# A minibinder on the surface of an archaeal dCTP deaminase

The surface this binder covers is made mostly of loops, with short stretches of helix and strand, and it mixes hydrophobic side chains with charged groups and exposed backbone. It belongs to the dUMP-forming dCTP deaminase of Methanocaldococcus jannaschii, which the 67-residue minibinder meets with two helices. All structures and binding outcomes here come from computation, not experiment.

Target sequence: MILSDKDIIDYVTSKRIIIKPFNKDFVGPCSYDVTLGDEFIIYDDEVYDLSKELNYKRIKIKNSILVCPLNYNLTEEKINYFKEKYNVDYVVEGGVLGTTNEYIELPNDISAQYQGRSSLGRVFLTSHQTAGWIDAGFKGKITLEIVAFDKPVILYKNQRIGQLIFSKLLSPADVGYSERKTSKYAYQKSVMPSLIHLDNHKKD

Starting binder: GERRRELEARLARIQRQNEALKAEYRAWFAEHGGEPDAKPTMQAFFQRLLPYMHQIKAVQAQIKALQ

Each candidate makes replacements in the parent sequence, meaning the best binder so far.

## Helix 2 and the target's Phe149 loop

Q: Binder Met53 rests against target Pro69, Leu70, Asn71 and Phe149. What does Met53 to Phe do?

A: It brings a large predicted loss, and the parent sequence stays. No reliable complex emerges, so there are no new contacts to inspect. A rigid ring may not fit where flexible methionine bends between two loops.

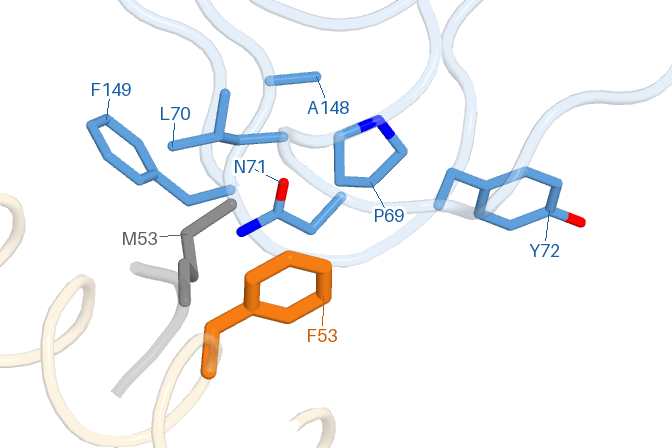
Met53 to Phe is shown with the old side chain gray, the new one orange and target residues, including Pro69, Leu70, Asn71 and Phe149, blue. Only one of the repeated predictions is pictured each time, with dashes for its possible hydrogen bonds; the text follows the consensus of the predictions, so the two can differ.

Q: Binder Leu50 touches target Phe149. How does Leu50 to Met fare?

A: This candidate gives a predicted gain and becomes the parent sequence. Met50 reaches target Val147 as well as Phe149, suggesting that the longer chain covers more hydrophobic surface. Elsewhere, binder Lys39 picks up target Ser118, while binder Met53 lets go of target Asn71.

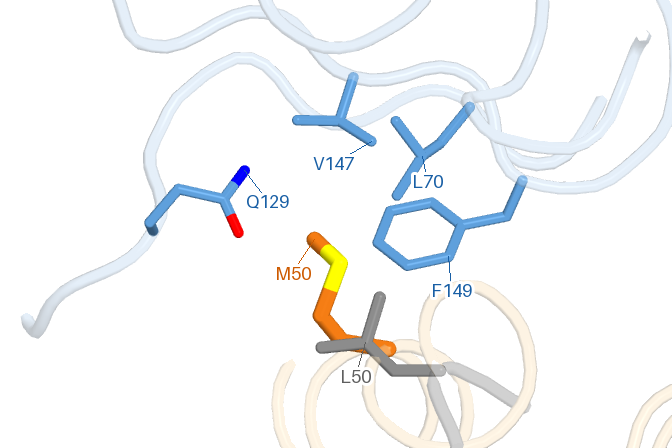
Leu50 to Met appears beside target Leu70, Gln129, Val147 and Phe149.

Q: Binder Arg26, on helix 1, lies against target Phe124 and forms a salt bridge with Asp150, while binder Met50 covers target Val147 and Phe149. What follows from Arg26 to Lys with Met50 to Ile?

A: The result is a large predicted loss, and both are dropped. The binder cannot be placed with confidence. Lysine keeps the charge but lacks arginine's broad guanidinium group, and isoleucine branches near the backbone, so either could be responsible.

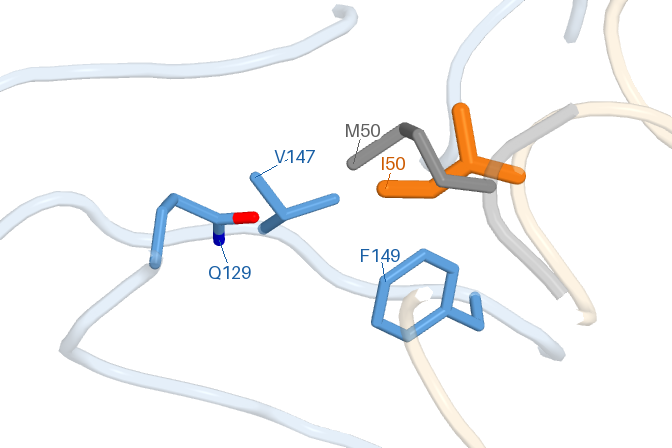
Met50 to Ile is drawn with target Gln129, Val147 and Phe149.

## The polar patch around target Gln115

Q: Binder Lys39, early in helix 2, touches target Gln115 and Ser118 and hydrogen-bonds to Gln115 and the Gly116 backbone. What happens with Lys39 to Asp?

A: Predicted binding is essentially unchanged, so the parent sequence stands. Asp39 still touches target Gln115 and now hydrogen-bonds to His128. Binder Lys22 bonds to the target Phe149 backbone and binder Met42 meets target Gly121, but binder Glu19 nears the like-charged target Asp150. The new attractions may simply offset that repulsion and the lost bonds.

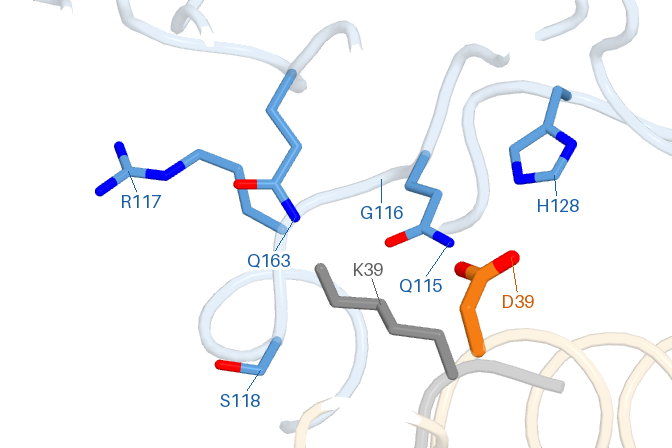
Lys39 to Asp sits among target Gln115, Gly116, Ser118 and His128.

Q: Starting from the same contacts with target Gln115, Gly116 and Ser118, what does binder Lys39 to Gln do?

A: A predicted gain follows, and Gln39 is carried forward. It keeps the contact with target Gln115 and the Gly116 backbone bond, while binder Gln43 gains a bond to the target His128 backbone. Since aspartate brings no benefit, a neutral amide may suit this patch better than either charge.

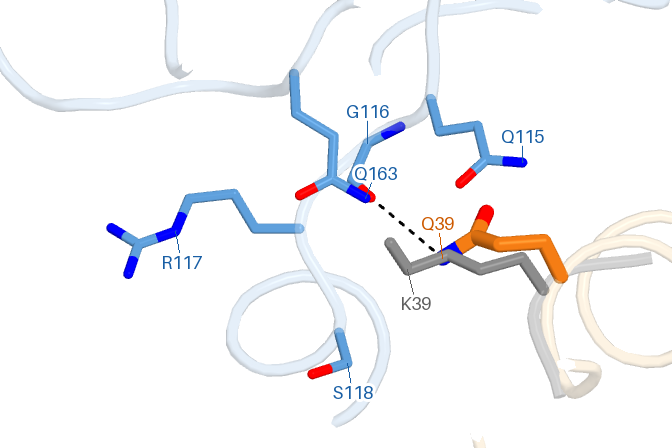
Lys39 to Gln is shown near target Gln115, Gly116, Arg117 and Ser118.

## Across target Phe124, Phe149 and Leu70

Q: Binder Leu49, on helix 2, leans on target Phe124 and Phe149. What comes of Leu49 to Met?

A: The prediction hardly moves, and the replacement is not adopted. Met49 touches the same rings, so the two hydrophobic chains seem comparable here. Binder Gln43 trades its backbone bond with target His128 for packing, and binder Tyr25 stops packing against target Gly121.

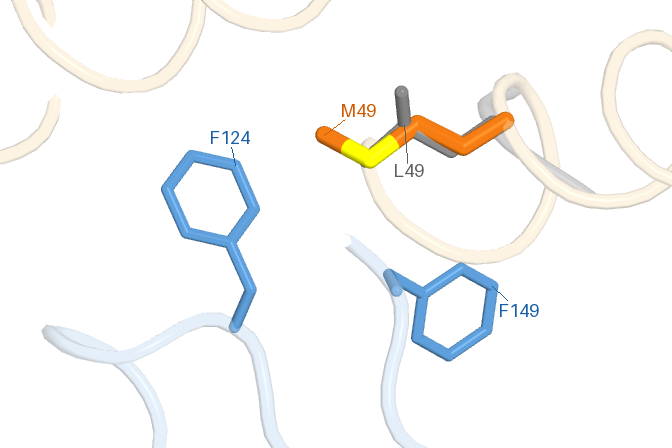
Leu49 to Met faces target Phe124 and Phe149.

Q: Binder Met50 contacts target Val147 and Phe149, and binder Met53 contacts target Pro69, Leu70 and Phe149. How does Met50 to Leu with Met53 to Gln compare?

A: The pair gives a predicted loss and is set aside. Leu50 no longer reaches target Val147. Gln53 gives up target Pro69 but keeps Leu70 and Phe149 and bonds to the Ala148 backbone. Undoing the earlier gain at position 50 is a plausible cause, though this candidate does not isolate it.

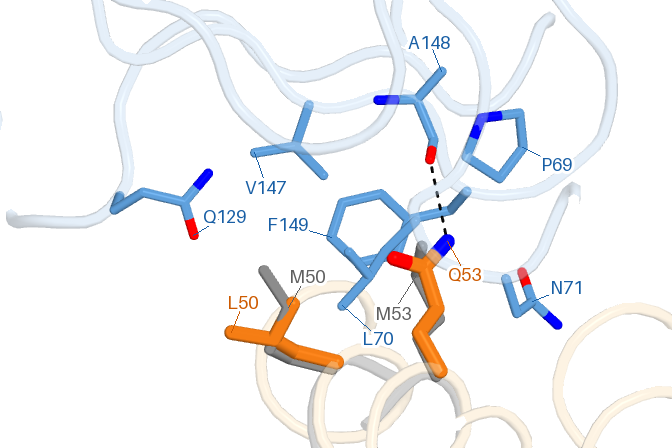
Met50 to Leu and Met53 to Gln appear with target Leu70, Val147, Ala148 and Phe149.

Q: Binder Asn18, on helix 1, has no lasting target contact, and binder Met53 touches target Pro69, Leu70 and Phe149. What about Asn18 to Phe with Met53 to Gln?

A: There is a slight predicted gain, and both enter the parent sequence. Phe18 only grazes target Asn71 and Phe149. Gln53 lies against target Leu70 and Phe149 and hydrogen-bonds to Asn71 and the Ala148 backbone, while binder Lys57 loses its bond to the target Leu70 backbone. Glutamine may satisfy polar groups bordering the hydrophobic patch, but neither replacement can take sole credit.

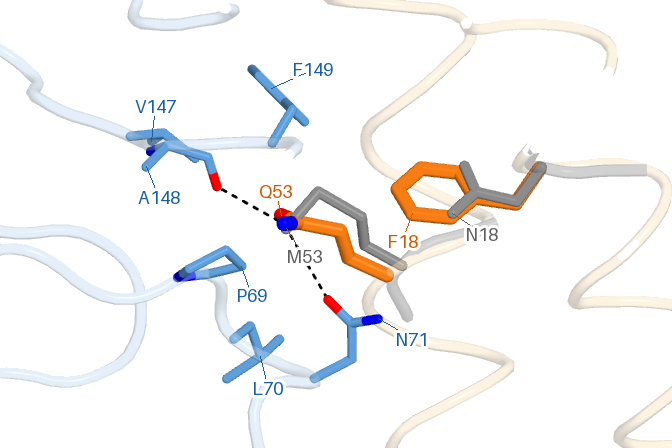
Asn18 to Phe and Met53 to Gln are drawn with target Leu70, Asn71, Ala148 and Phe149.

Q: Binder Tyr25, on helix 1, covers target Gly121 and Phe124 and bonds to the Gly121 backbone. Binder Ile56, on helix 2, touches target Asn71. What results from Tyr25 to Trp with Ile56 to Leu?

A: A large predicted loss rules out the pair, and no dependable bound structure results. Tryptophan is bulkier and lacks tyrosine's hydroxyl, which could upset a close fit to the target backbone, but leucine's different branching may also matter.

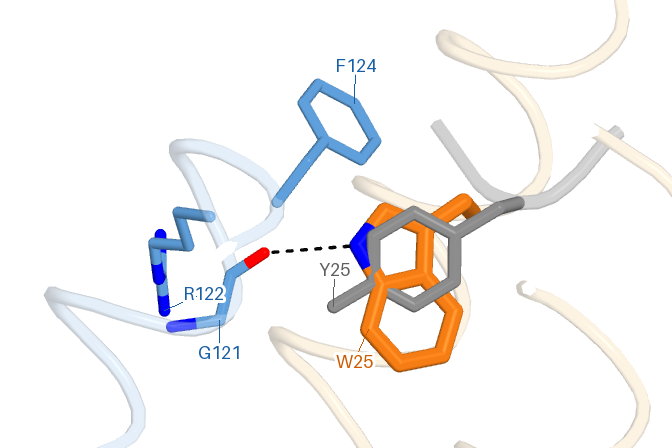
Tyr25 to Trp is shown beside target Gly121, Arg122 and Phe124.

## Polar and charged borders

Q: Binder Gln43, on helix 2, touches target His128 and bonds to its backbone. How does Gln43 to His fare?

A: It shows a slight predicted loss, so glutamine stays. His43 instead bonds to the target Gln129 backbone and rests against Gln129 and Thr130. The ring may place its hydrogen bond a little less favorably than the flexible amide.

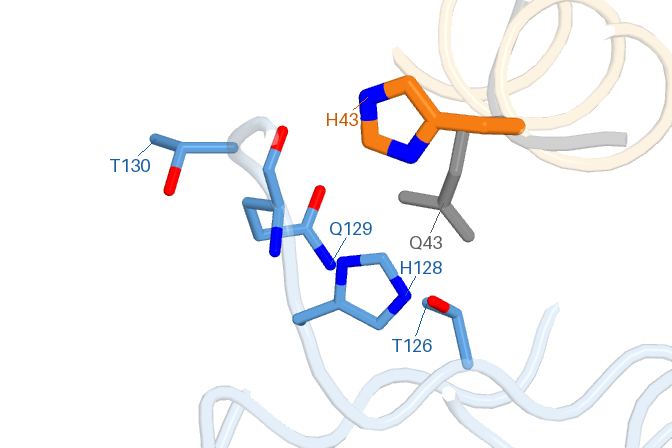
Gln43 to His lies near target Thr126, His128, Gln129 and Thr130.

Q: Binder Lys57, on helix 2, touches target Leu70 and forms a salt bridge with Glu93. What does Lys57 to Phe do?

A: The candidate is predicted to be about level with the parent sequence, which is kept. Phe57 retains target Leu70 without the salt bridge. New contacts may compensate: binder Gln53 packs against target Asn71, and binder Gln43 and Gln60 bond to the backbones of target Thr130 and Asn71, respectively.

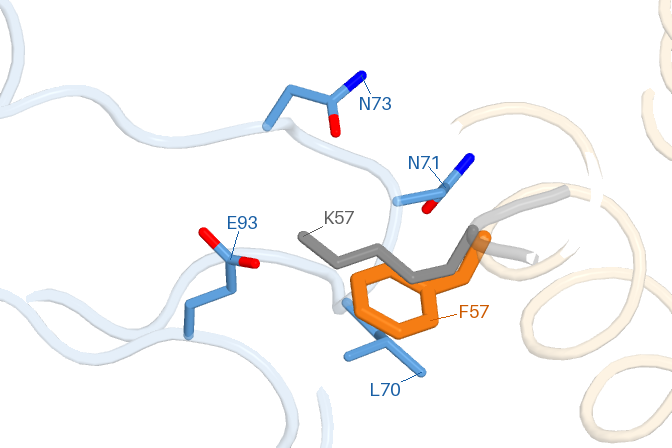
Lys57 to Phe appears with target Leu70, Asn71, Asn73 and Glu93.

Q: Binder Ala30, on helix 1, makes no consistent contact, and binder Gln60, on helix 2, hydrogen-bonds to target Asn73. What follows from Ala30 to Asp with Gln60 to Arg?

A: The predicted effect is neutral, and the pair is not kept. Asp30 forms a salt bridge with target Arg122, and Arg60 bonds to the target Asn71 backbone. However, binder Arg26 leaves target Phe124 and Asp150 for the like-charged Arg122, so the new salt bridge may come at the price of an existing one.

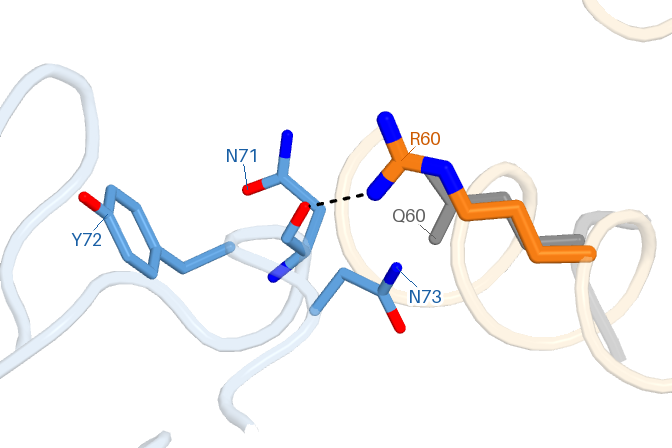
Gln60 to Arg is drawn beside target Asn71, Tyr72 and Asn73.

Q: Binder Lys22, on helix 1, rests against target Phe124 and Asp150, forming a salt bridge with the latter. What happens with Lys22 to Gln?

A: This single replacement causes a large predicted loss and is discarded. No trustworthy complex is available to examine, but glutamine cannot form the salt bridge, which suggests that positive charge matters here.

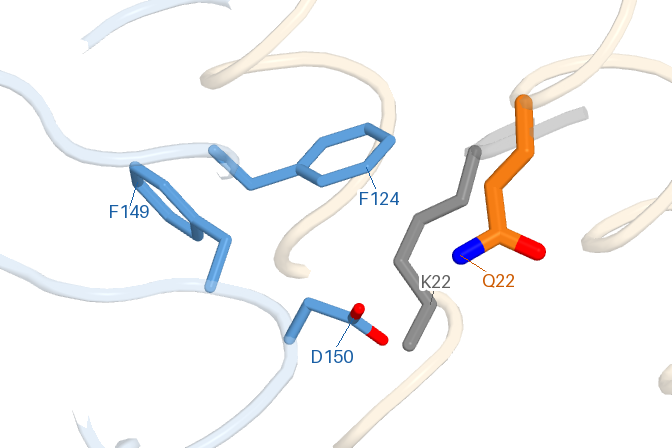
Lys22 to Gln is shown with target Phe124, Phe149 and Asp150.

## Helix 2 and the target's Asn71 loop

Q: Binder Gln53 touches target Leu70 and Phe149 and bonds to Asn71 and the Ala148 backbone. How does Gln53 to Phe compare?

A: The predicted loss is large, and Gln53 remains. The binder's placement becomes uncertain. Phenylalanine cannot make glutamine's hydrogen bonds, and because it also fares badly in place of methionine, its bulk is a likely problem.

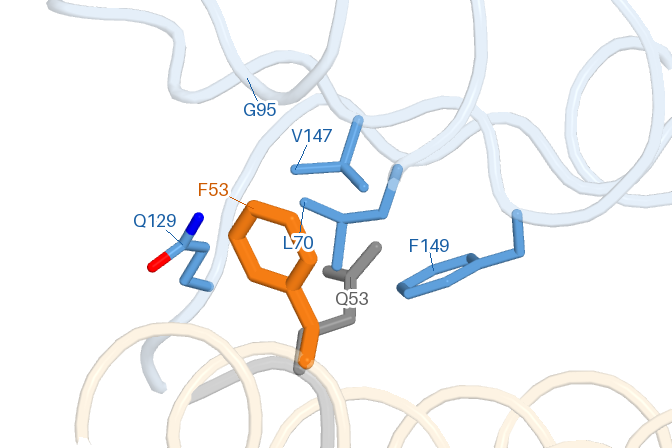
Gln53 to Phe, with the old binder overlaid on the new pose, appears near target Leu70, Gln129, Val147 and Phe149.

Q: With binder Gln53 still bridging target Leu70, Asn71, Ala148 and Phe149, what does Gln53 to Val do?

A: Valine also brings a large predicted loss and is rejected, with no convincing bound arrangement. It is probably too short to span the loops, whereas methionine and glutamine share length and flexibility.

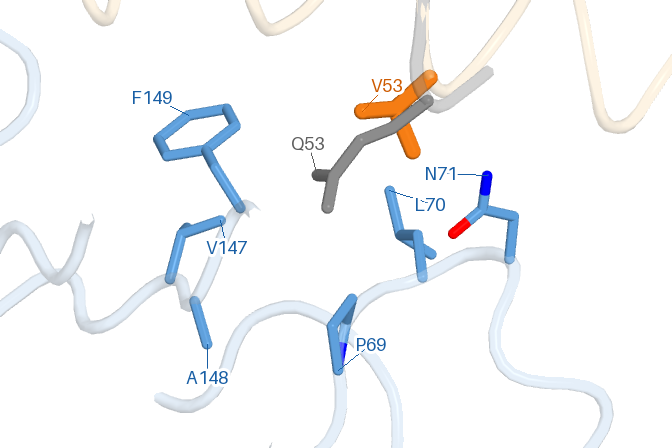
Gln53 to Val sits among target Leu70, Asn71, Ala148 and Phe149.

Q: Binder Leu49 contacts target Phe124 and Phe149, and binder Gln60 bonds to target Asn73. What comes of Leu49 to Met with Gln60 to Arg?

A: Together they yield a predicted gain and join the parent sequence. Met49 keeps both rings, Arg60 bonds to the target Asn71 backbone, and binder Gln53 now packs against Asn71 too. A closer hold on that loop may help. Yet each replacement appears earlier in a neutral candidate, on a different background, and the contacts do not fully explain the difference.

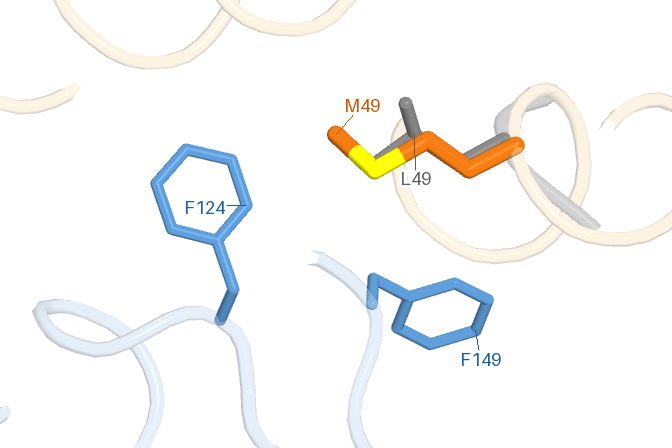
Leu49 to Met is drawn against target Phe124 and Phe149.

Q: Binder Lys57 now touches only target Leu70, and binder Arg60 bonds to the target Asn71 backbone. How does Lys57 to Tyr with Arg60 to Thr fare?

A: Predicted binding stays about the same, and the parent sequence is retained. Tyr57 keeps target Leu70 and bonds through its own backbone to Asn71, while Thr60 finds no steady partner. Binder Phe18, Met42 and Phe46 gain packing on target Phe149, Ser118 and Gly121, respectively, but Phe46 loses target Leu125 and binder Gln53 loses target Asn71. These shifts plausibly cancel.

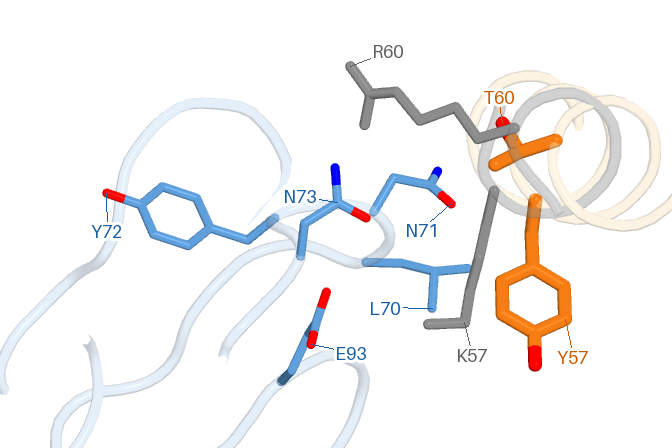
Lys57 to Tyr and Arg60 to Thr appear with target Leu70, Asn71, Asn73 and Glu93.

## The whole interface

The best design carries Asn18 to Phe, Lys39 to Gln, Leu49 to Met, Leu50 to Met, Met53 to Gln and Gln60 to Arg. It shows a large predicted gain over the start, with a confidently modelled interface.

Final binder: GERRRELEARLARIQRQFEALKAEYRAWFAEHGGEPDAQPTMQAFFQRMMPYQHQIKAVRAQIKALQ

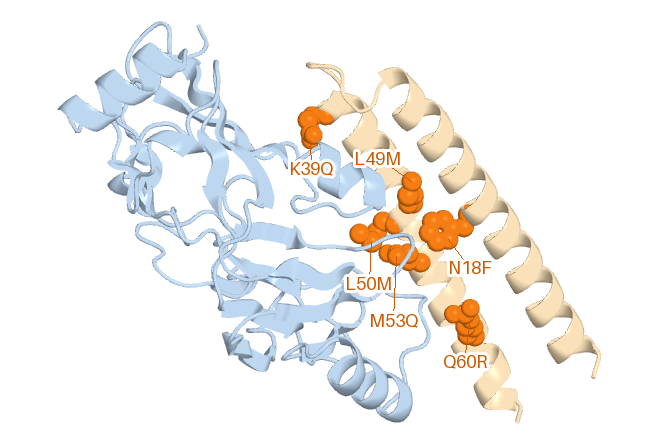
The final complex shows the target in pale blue and the binder in pale orange, with side chains that differ from the start as orange spheres.

The predictions favor a hydrophobic center in which binder Phe46, Met49 and Met50 cover target Phe124, Val147 and Phe149, with methionine's reach preferred at position 50. On helix 1, they favor keeping positive Lys22 and Arg26 beside target Asp150, and aromatic Tyr25 and Phe29 near target Gly121. Of these four, only Lys22 is tested alone, and Phe29 is never varied.

Around that center, they favor flexible polar side chains that reach the target's backbone: binder Gln39, Gln43, Gln53 and Arg60 bond to target Gly116, His128, Ala148 and Asn71, respectively. Binder position 57 is more tolerant, accepting lysine or an aromatic ring against target Leu70.

In the binder, the predictions argue against removing the charge at 22, placing a bulky ring or short branched chain at 53 and, mildly, using histidine at 43. They also disfavor Lys26 with Ile50 and Trp25 with Leu56, although the blame within each pair is unresolved.